Designing a Minibinder for a Hymenobacter DUF4369 Protein

A binding site on the DUF4369 domain-containing protein from Hymenobacter poses a problem of shape and solvation. A binder must cover oily groups without crowding them, and repay any polar group it buries with a new partner. No experiments are used here: every structure and binding outcome is a computational prediction.

The target sequence: MNYYFLGFLALAPWLAQAQSTYTYLIKGKVGHLTAPAKVYLVYGPQVLDSAALKNGQFELKGTTQWPHSAELVLERQGRLKEGLVNKRYVKSPDRASLFLEPGPVVVASADSLVEAHVSGGQLTGDYQRLQTSLKPVISQLKTARSQAQFDAASRQYGQAELAFVKANPTSWVSLEVLQQLRMFGPP

The starting binder, 63 residues long: MRSFEELSEEEKEEFKKLLRKLLEEQYKKAPSEAKEPLKEFFKERGKAGSELGKIFEEIFEKK

The two are predicted to dock like this:
Amino acid sequence: MNYYFLGFLALAPWLAQAQSTYTYLIKGKVGHLTAPAKVYLVYGPQVLDSAALKNGQFELKGTTQWPHSAELVLERQGRLKEGLVNKRYVKSPDRASLFLEPGPVVVASADSLVEAHVSGGQLTGDYQRLQTSLKPVISQLKTARSQAQFDAASRQYGQAELAFVKANPTSWVSLEVLQQLRMFGPP
Amino acid sequence: MRSFEELSEEEKEEFKKLLRKLLEEQYKKAPSEAKEPLKEFFKERGKAGSELGKIFEEIFEKK
């Protein structure tokens, strides 16, 4: 039996894990920023990709195993580390949320990602509508002074998510909402 | 905040119906090469004991 042949077959599962069938394309402009500023594509603690800014312009494209949410992070010194593994999660206000989809998803801002206009993708649009519906409830959660206020806001949060899922029965955003809710699984 | 157990039994059943429809639509629309990875993704959730995975198994594994 040829050991080189068996070794090659043992690597095939890793190639299958890297196989991704959904594409994404993100195009943007953030003012006139240039090096060393960079835009990072992050998913939770993981940096998926990054792009240099050239006269404010950047592009991120690639593949994913399924559509899911992600964030863009503008780091003006180009020094964002994968420090979320080191529990240094970057909570910069210079973020914009989107969904990984063929798009293109278009991001435009004069200076920062927190004020960016994000458009162009159906799933990103769905995701923005969900975020808009949650915004007043998130504000109530932040200002809650009692357990009763917190509990009421928490119930409203769940009801807003349920309403979104009912209104968007074919969206990957609805699947992500349901998947992320502990309503269907253990911790 | 995100607790399925806080829902009434009627709300729980409505969620299960919506989830079943969502999973069926996403599976039907998925590219051929994505279908097996998609099955595996949701099957892994079911092995973690979630109701989501149990519903997925009912839809795609057929007992």

Each trial alters the template, the best binder so far, which is replaced only when a variant outperforms it. The starting design has no reliably predicted placement on the target, so its contacts are unknown.

Trial 1 changes leucine 22 to tryptophan in the binder's first helix and arginine 45 to glutamine in its second. Is the variant predicted to bind at least as well as the template?

Result: No, it falls short. One change adds bulk and the other removes a charge, but with placement still uncertain, no contact explains the loss.

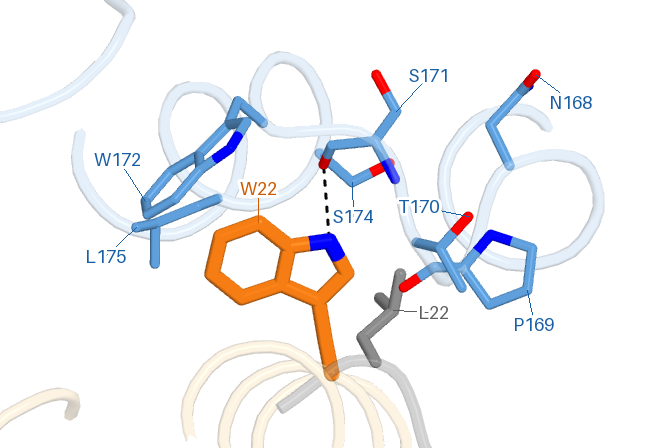
Leucine 22 to tryptophan near target Pro169, Trp172 and Leu175, with the old side chain gray, the new one orange and the target blue. Each close-up shows one of several predicted models, with close polar atoms joined by dashes; the text follows the consensus of the predictions, so the two can differ.

Trial 2 changes lysine 21 to isoleucine in the first helix. Is this a predicted gain or loss for binding?

Result: Neither. Trading a charge for a branched hydrocarbon leaves the binder's position unresolved.

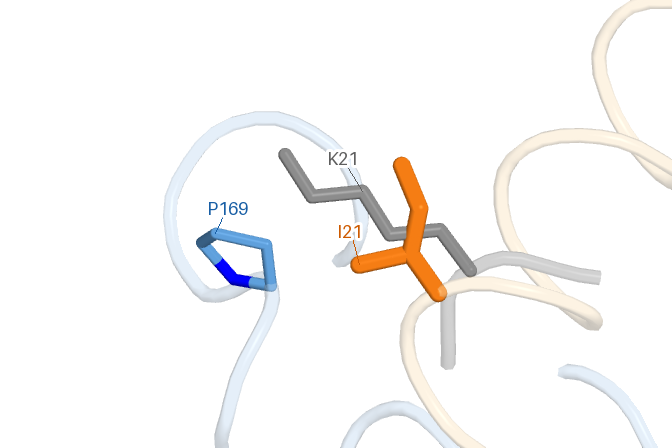
Lysine 21 to isoleucine near target Pro169.

Trial 3 changes phenylalanine 41 to aspartate and alanine 48 to leucine, both in the second helix. If built, would this variant be expected to beat the template?

Result: Probably not; it would fall short. Replacing an aromatic ring with a charge may cost useful nonpolar surface, but there is no dependable pose to check.

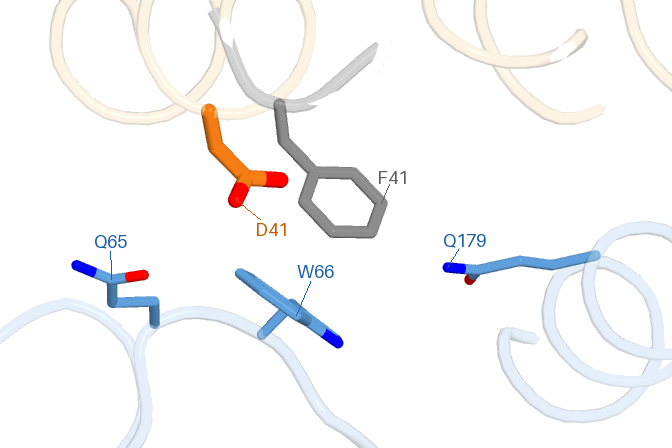
Phenylalanine 41 to aspartate near target Gln65, Trp66 and Gln179.

Trial 4 changes leucine 22 to valine in the first helix and glutamate 33 to glycine in the second. How does modelled engagement with the target respond?

Result: It strengthens, and both changes enter the template. A definite pose emerges, with binder Val22 against target Pro169 and Leu175, and binder Gly33 grazing target Gln17 and Ser20. Smaller residues may let the helices approach more closely, though neither change can be credited alone.

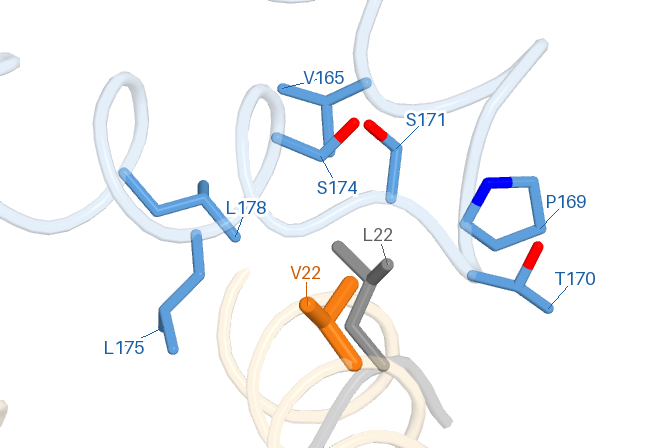
Leucine 22 to valine near target Pro169, Ser174, Leu175 and Leu178.

Trial 5 changes glutamate 14 to isoleucine and arginine 45 to histidine. Binder Glu14, in the first helix, forms a salt bridge with target Lys166, while binder Arg45 just brushes target Gln179. Does predicted binding at least match the template's?

Result: No, it falls far short, and the pose becomes unreliable. Isoleucine cannot pair with lysine's positive charge, a plausible cause, although the histidine may contribute.

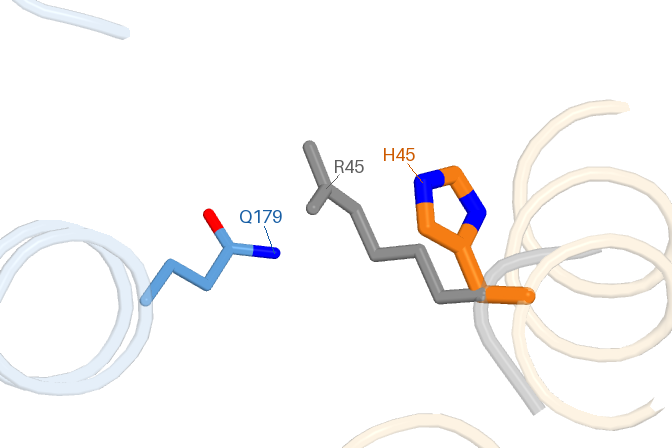
Arginine 45 to histidine near target Gln179, in a superposed view.

Trial 6 changes alanine 30 to tyrosine and phenylalanine 41 to lysine. Binder Ala30, in the loop between the helices, lightly touches target Tyr22, and binder Phe41 rests on target Trp66. Does the model show a gain or a loss?

Result: A loss, with no trustworthy placement. Tyrosine may crowd the loop, or lysine may cover the tryptophan less well than an aromatic ring does.

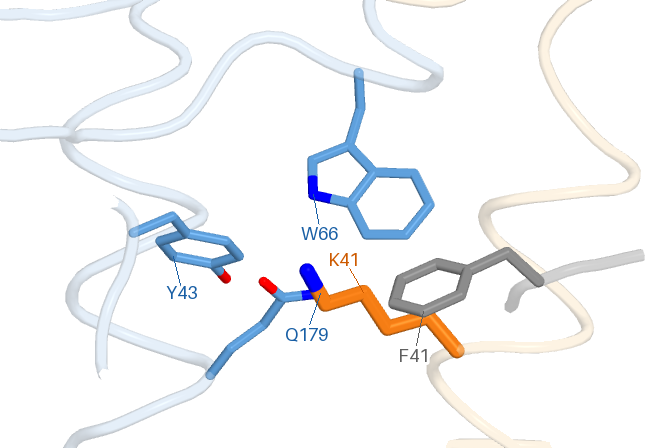
Phenylalanine 41 to lysine near target Tyr43, Trp66 and Gln179, in a superposed view.

Trial 7 changes glutamine 26 to asparagine and proline 37 to alanine. Binder Gln26, in the first helix, hydrogen-bonds to the target's Thr170 backbone and Trp172; binder Pro37, in the second, has no lasting contact. Would the variant be expected to outbind the template?

Result: Most likely, yes, and both changes are kept. Asn26 lies against target Thr170 and Trp172 without those hydrogen bonds, and Ala37 meets target Gln65 and Trp66. Binder Val22 now reaches target Ser174 and Leu178, and binder Ala34 makes a backbone hydrogen bond with target Ser20, while binder Phe42 leaves target Leu175. A shorter amide and a helix relieved of proline may together seat the binder better.

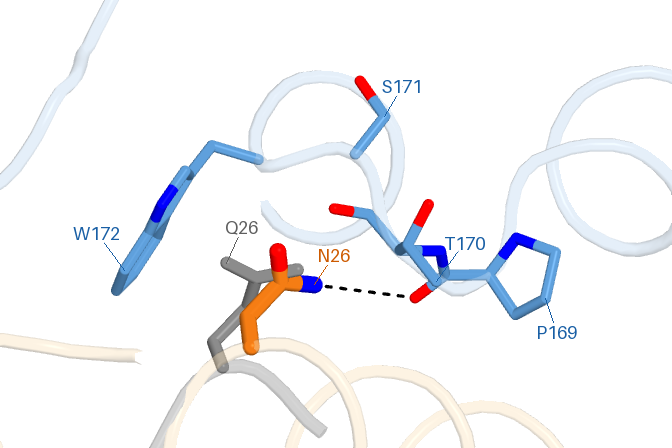
Glutamine 26 to asparagine near target Thr170, Ser171 and Trp172, in a superposed view.

Trial 8 changes phenylalanine 42 to tyrosine, at a second-helix position now lacking a consistent partner. What happens to predicted engagement?

Result: It strengthens, and Tyr42 joins the template. The new residue lies against target Gln179 and hydrogen-bonds to it, while binder Asn26 gains a hydrogen bond to target Trp172. The added hydroxyl probably helps by giving the glutamine's amide a partner.

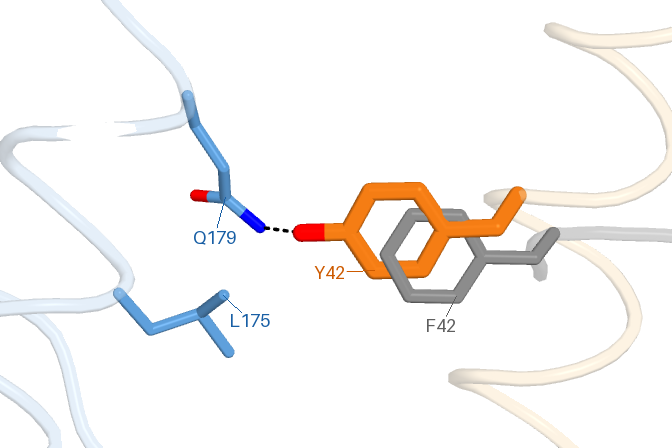
Phenylalanine 42 to tyrosine near target Leu175 and Gln179.

Trial 9 changes alanine 34 to serine. Early in the second helix, this alanine touches target Tyr22 and bonds backbone to backbone with target Ser20. Is the variant computed to bind at least as well?

Result: Yes, it surpasses the template and replaces it. Ser34 keeps these contacts and adds a hydrogen bond to the target's Gln65 backbone, suggesting that a hydroxyl supplies a useful bond with little extra bulk. Binder Asn26 switches its bond from target Trp172 to the Ser171 backbone, and binder Ser32 loses one to target Ser20.

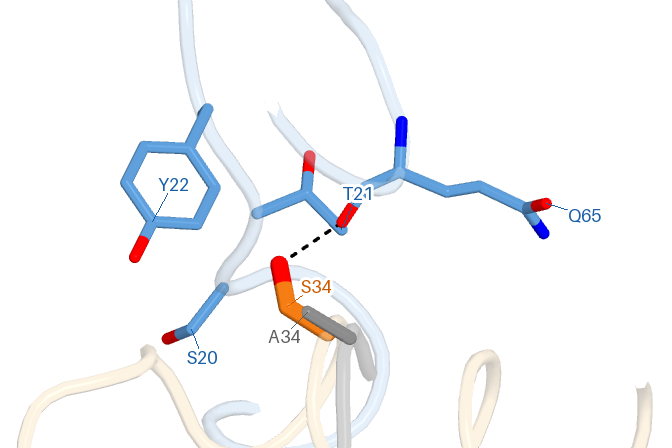
Alanine 34 to serine near target Ser20, Tyr22 and Gln65.

Trial 10 changes phenylalanine 15 to leucine. From the first helix, the ring contacts target Leu178, Leu181 and Phe184. Is a gain or a loss predicted?

Result: Neither, so the template stands. Leu15 touches target Leu162 instead. Binder Phe4 picks up target Leu181 and Met183, while binder Leu7 loses target Phe184. This oily patch seems to accept alternative nonpolar arrangements.

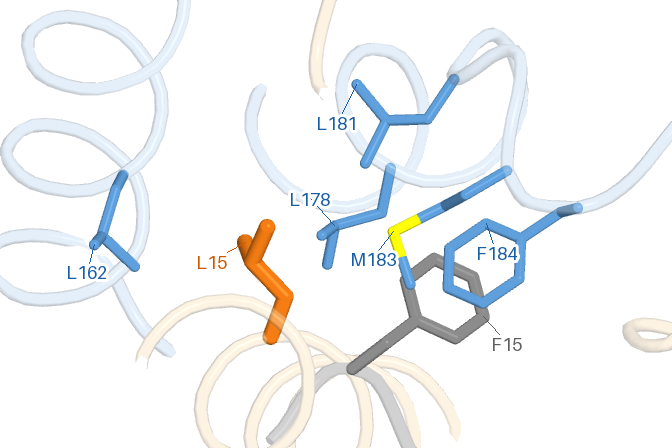
Phenylalanine 15 to leucine near target Leu162, Leu178, Leu181 and Phe184.

Trial 11 changes phenylalanine 15 to aspartate and leucine 38 to lysine. Binder Phe15 covers that same patch, and binder Leu38, in the second helix, contacts target Trp66 and Trp172. Would this variant be expected to bind better?

Result: Probably not; it would fall far short, with no credible pose. Both changes put charges against nonpolar surfaces, where shedding water is costly, so either could be responsible.

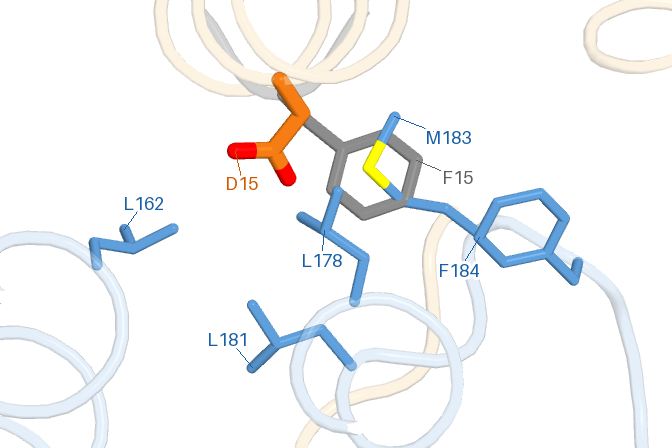
Phenylalanine 15 to aspartate near target Leu178, Leu181 and Phe184.

Trial 12 changes arginine 2 to lysine and serine 32 to proline. Binder Arg2, in the N-terminal tail, hydrogen-bonds to the target's Gly185 backbone and lies along Pro186 and Pro187. Binder Ser32, starting the second helix, grazes target Ser20. How is modelled engagement affected?

Result: It is essentially unchanged, and neither change is kept. Lys2 only skims target residues 184 to 186, and Pro32 brushes target Ser20. The arginine's contacts may be dispensable, unless proline offsets their loss.

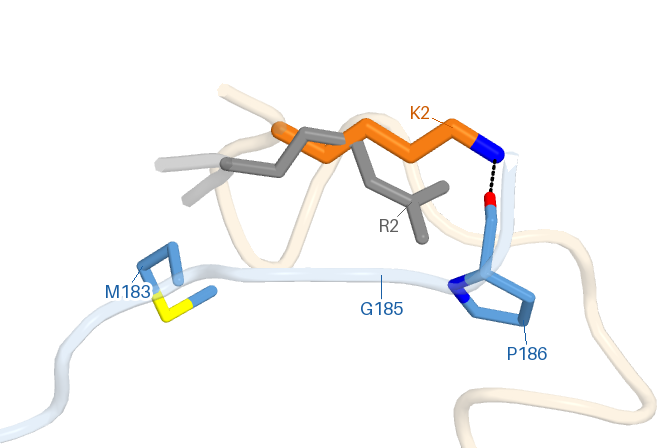
Arginine 2 to lysine near target Met183, Gly185 and Pro186, in a superposed view.

Trial 13 changes glycine 33 to leucine. The glycine now shares a backbone hydrogen bond with target Ser20. Does the variant reach the template's predicted binding?

Result: No, it falls far short. Leu33 contacts target Tyr22 and Trp172, but the binder shifts, losing the Ser20 bond and its tail's contacts with target Arg182, Gly185 and Pro187. The close backbone approach apparently leaves no room for a sizeable side chain.

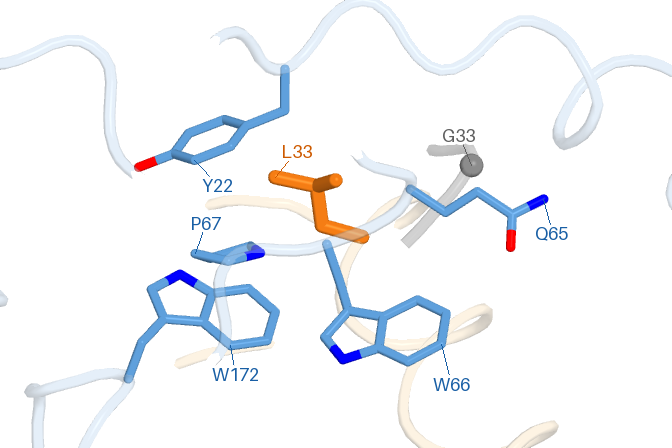
Glycine 33 to leucine near target Tyr22, Trp66 and Trp172, in a superposed view.

Trial 14 changes alanine 37 to leucine and phenylalanine 41 to isoleucine. Both binder residues lie against target Trp66, and Ala37 also meets target Gln65. Is this a computed gain or loss?

Result: A large loss, and the placement becomes uncertain. Both replacements are hydrophobic, so shape is the likelier problem: leucine may be too big, or isoleucine a poor substitute for a flat ring.

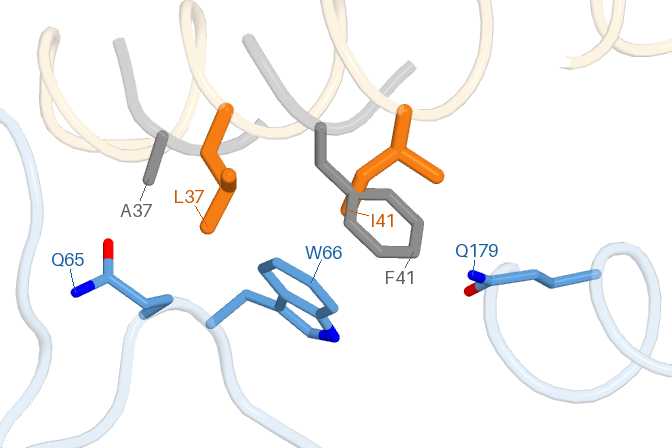
Alanine 37 to leucine and phenylalanine 41 to isoleucine near target Gln65, Trp66 and Gln179.

Trial 15 changes arginine 45 to glutamine alone. The arginine currently has no persistent target contact. Would the variant be expected to beat the template?

Result: Probably not; they would be even, so arginine stays. Gln45 also lacks a partner, suggesting that this charge matters little in the present pose.

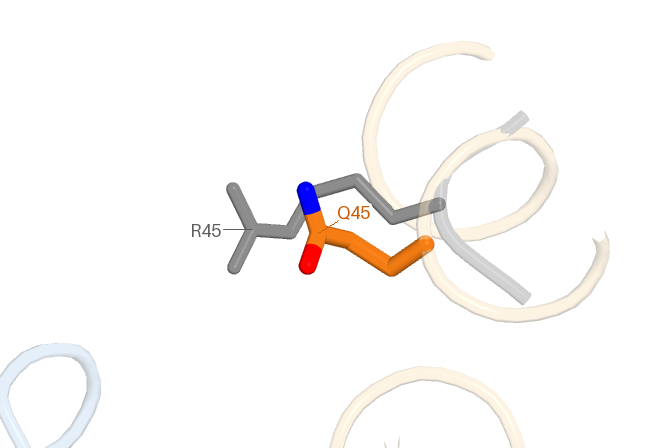
Arginine 45 to glutamine, with no target residue close enough to show.

Trial 16 changes serine 32 to glutamate, where the serine makes only glancing contact with target Ser20. What does this do to predicted engagement?

Result: It leaves engagement about the same, and serine stays. Glu32 merely brushes target Gln19 and Ser20, and probably remains exposed enough for water to accommodate its charge.

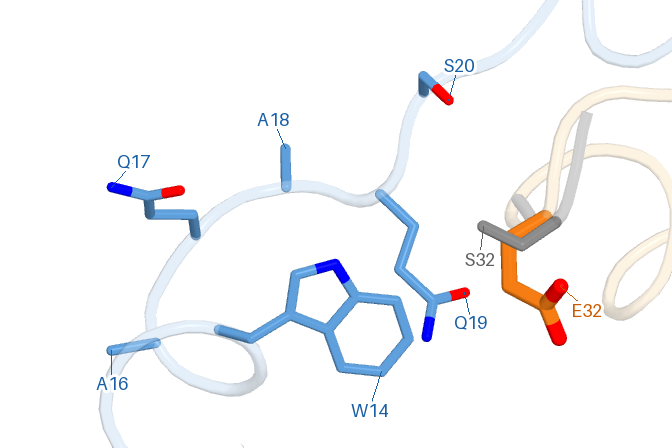
Serine 32 to glutamate near target Gln17, Gln19 and Ser20.

Trial 17 changes serine 32 to proline and glycine 49 to isoleucine. Binder Ser32 skims target Ser20, while binder Gly49, in a loop after the second helix, has no regular target contact. Is predicted binding at least as good as the template's?

Result: Yes, it is better, and both changes are kept. Pro32 grazes target Gln19 and Ser20, Ile49 finds no steady partner, and binder Leu52 leaves target Gln179, so contacts do not explain the gain. The pair might stiffen the binder's fold, although proline brought no net benefit alongside Lys2.

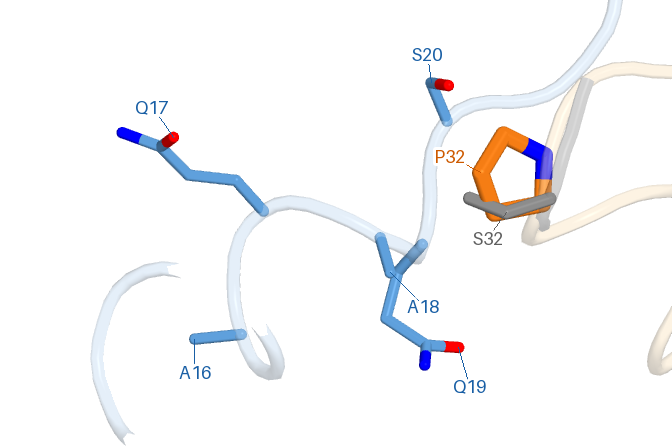
Serine 32 to proline near target Gln17, Gln19 and Ser20.

Trial 18 changes serine 3 to lysine and glutamate 25 to asparagine. Binder Ser3, in the tail, lightly touches target Leu181, and binder Glu25, in the first helix, rests against target Thr170. Does the prediction show a gain or a loss?

Result: A large loss, with no dependable pose, so the template stands. Lysine may sit badly beside the leucine, or asparagine may weaken the helix; the two effects cannot be separated.

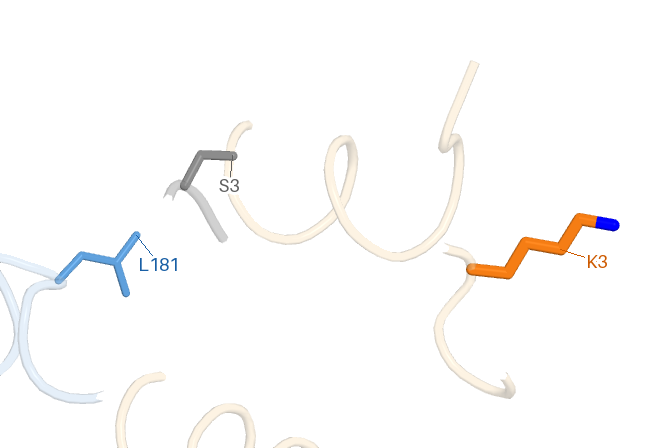
Serine 3 to lysine near target Leu181, in a superposed view.

The best design overall comes from trial 17. It carries Val22, Asn26, Pro32, Gly33, Ser34, Ala37, Tyr42 and Ile49, has a confidently modelled interface, and is predicted to bind far better than the start.

Its sequence: MRSFEELSEEEKEEFKKLLRKVLEENYKKAPPGSKEALKEFYKERGKAISELGKIFEEIFEKK

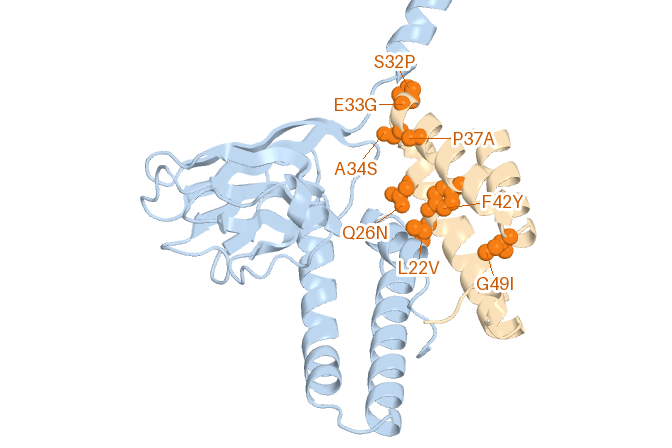
The final complex, with the target pale blue, the binder pale orange and side chains that differ from the start as orange spheres.

The predictions favor a nonpolar first-helix face: phenylalanine or leucine at binder position 15 for the patch around target Leu162, Leu178 and Phe184, and a compact valine at 22 for target Pro169, Leu175 and Leu178. On the second helix, they favor keeping small Ala37, aliphatic Leu38 and aromatic Phe41 around target Trp66, though these were tested only in paired changes.

Polar groups are favored where they have partners: binder Glu14 with target Lys166, Asn26 with the target's Ser171 backbone and, most directly supported, Ser34 with the target's Gln65 backbone and Tyr42 with target Gln179. Glycine suits binder position 33, beside target Ser20, while positions 32 and 45 appear more tolerant. The models argue against bulk at 22, 33 and 37, charges on the nonpolar face, and giving up the salt bridge.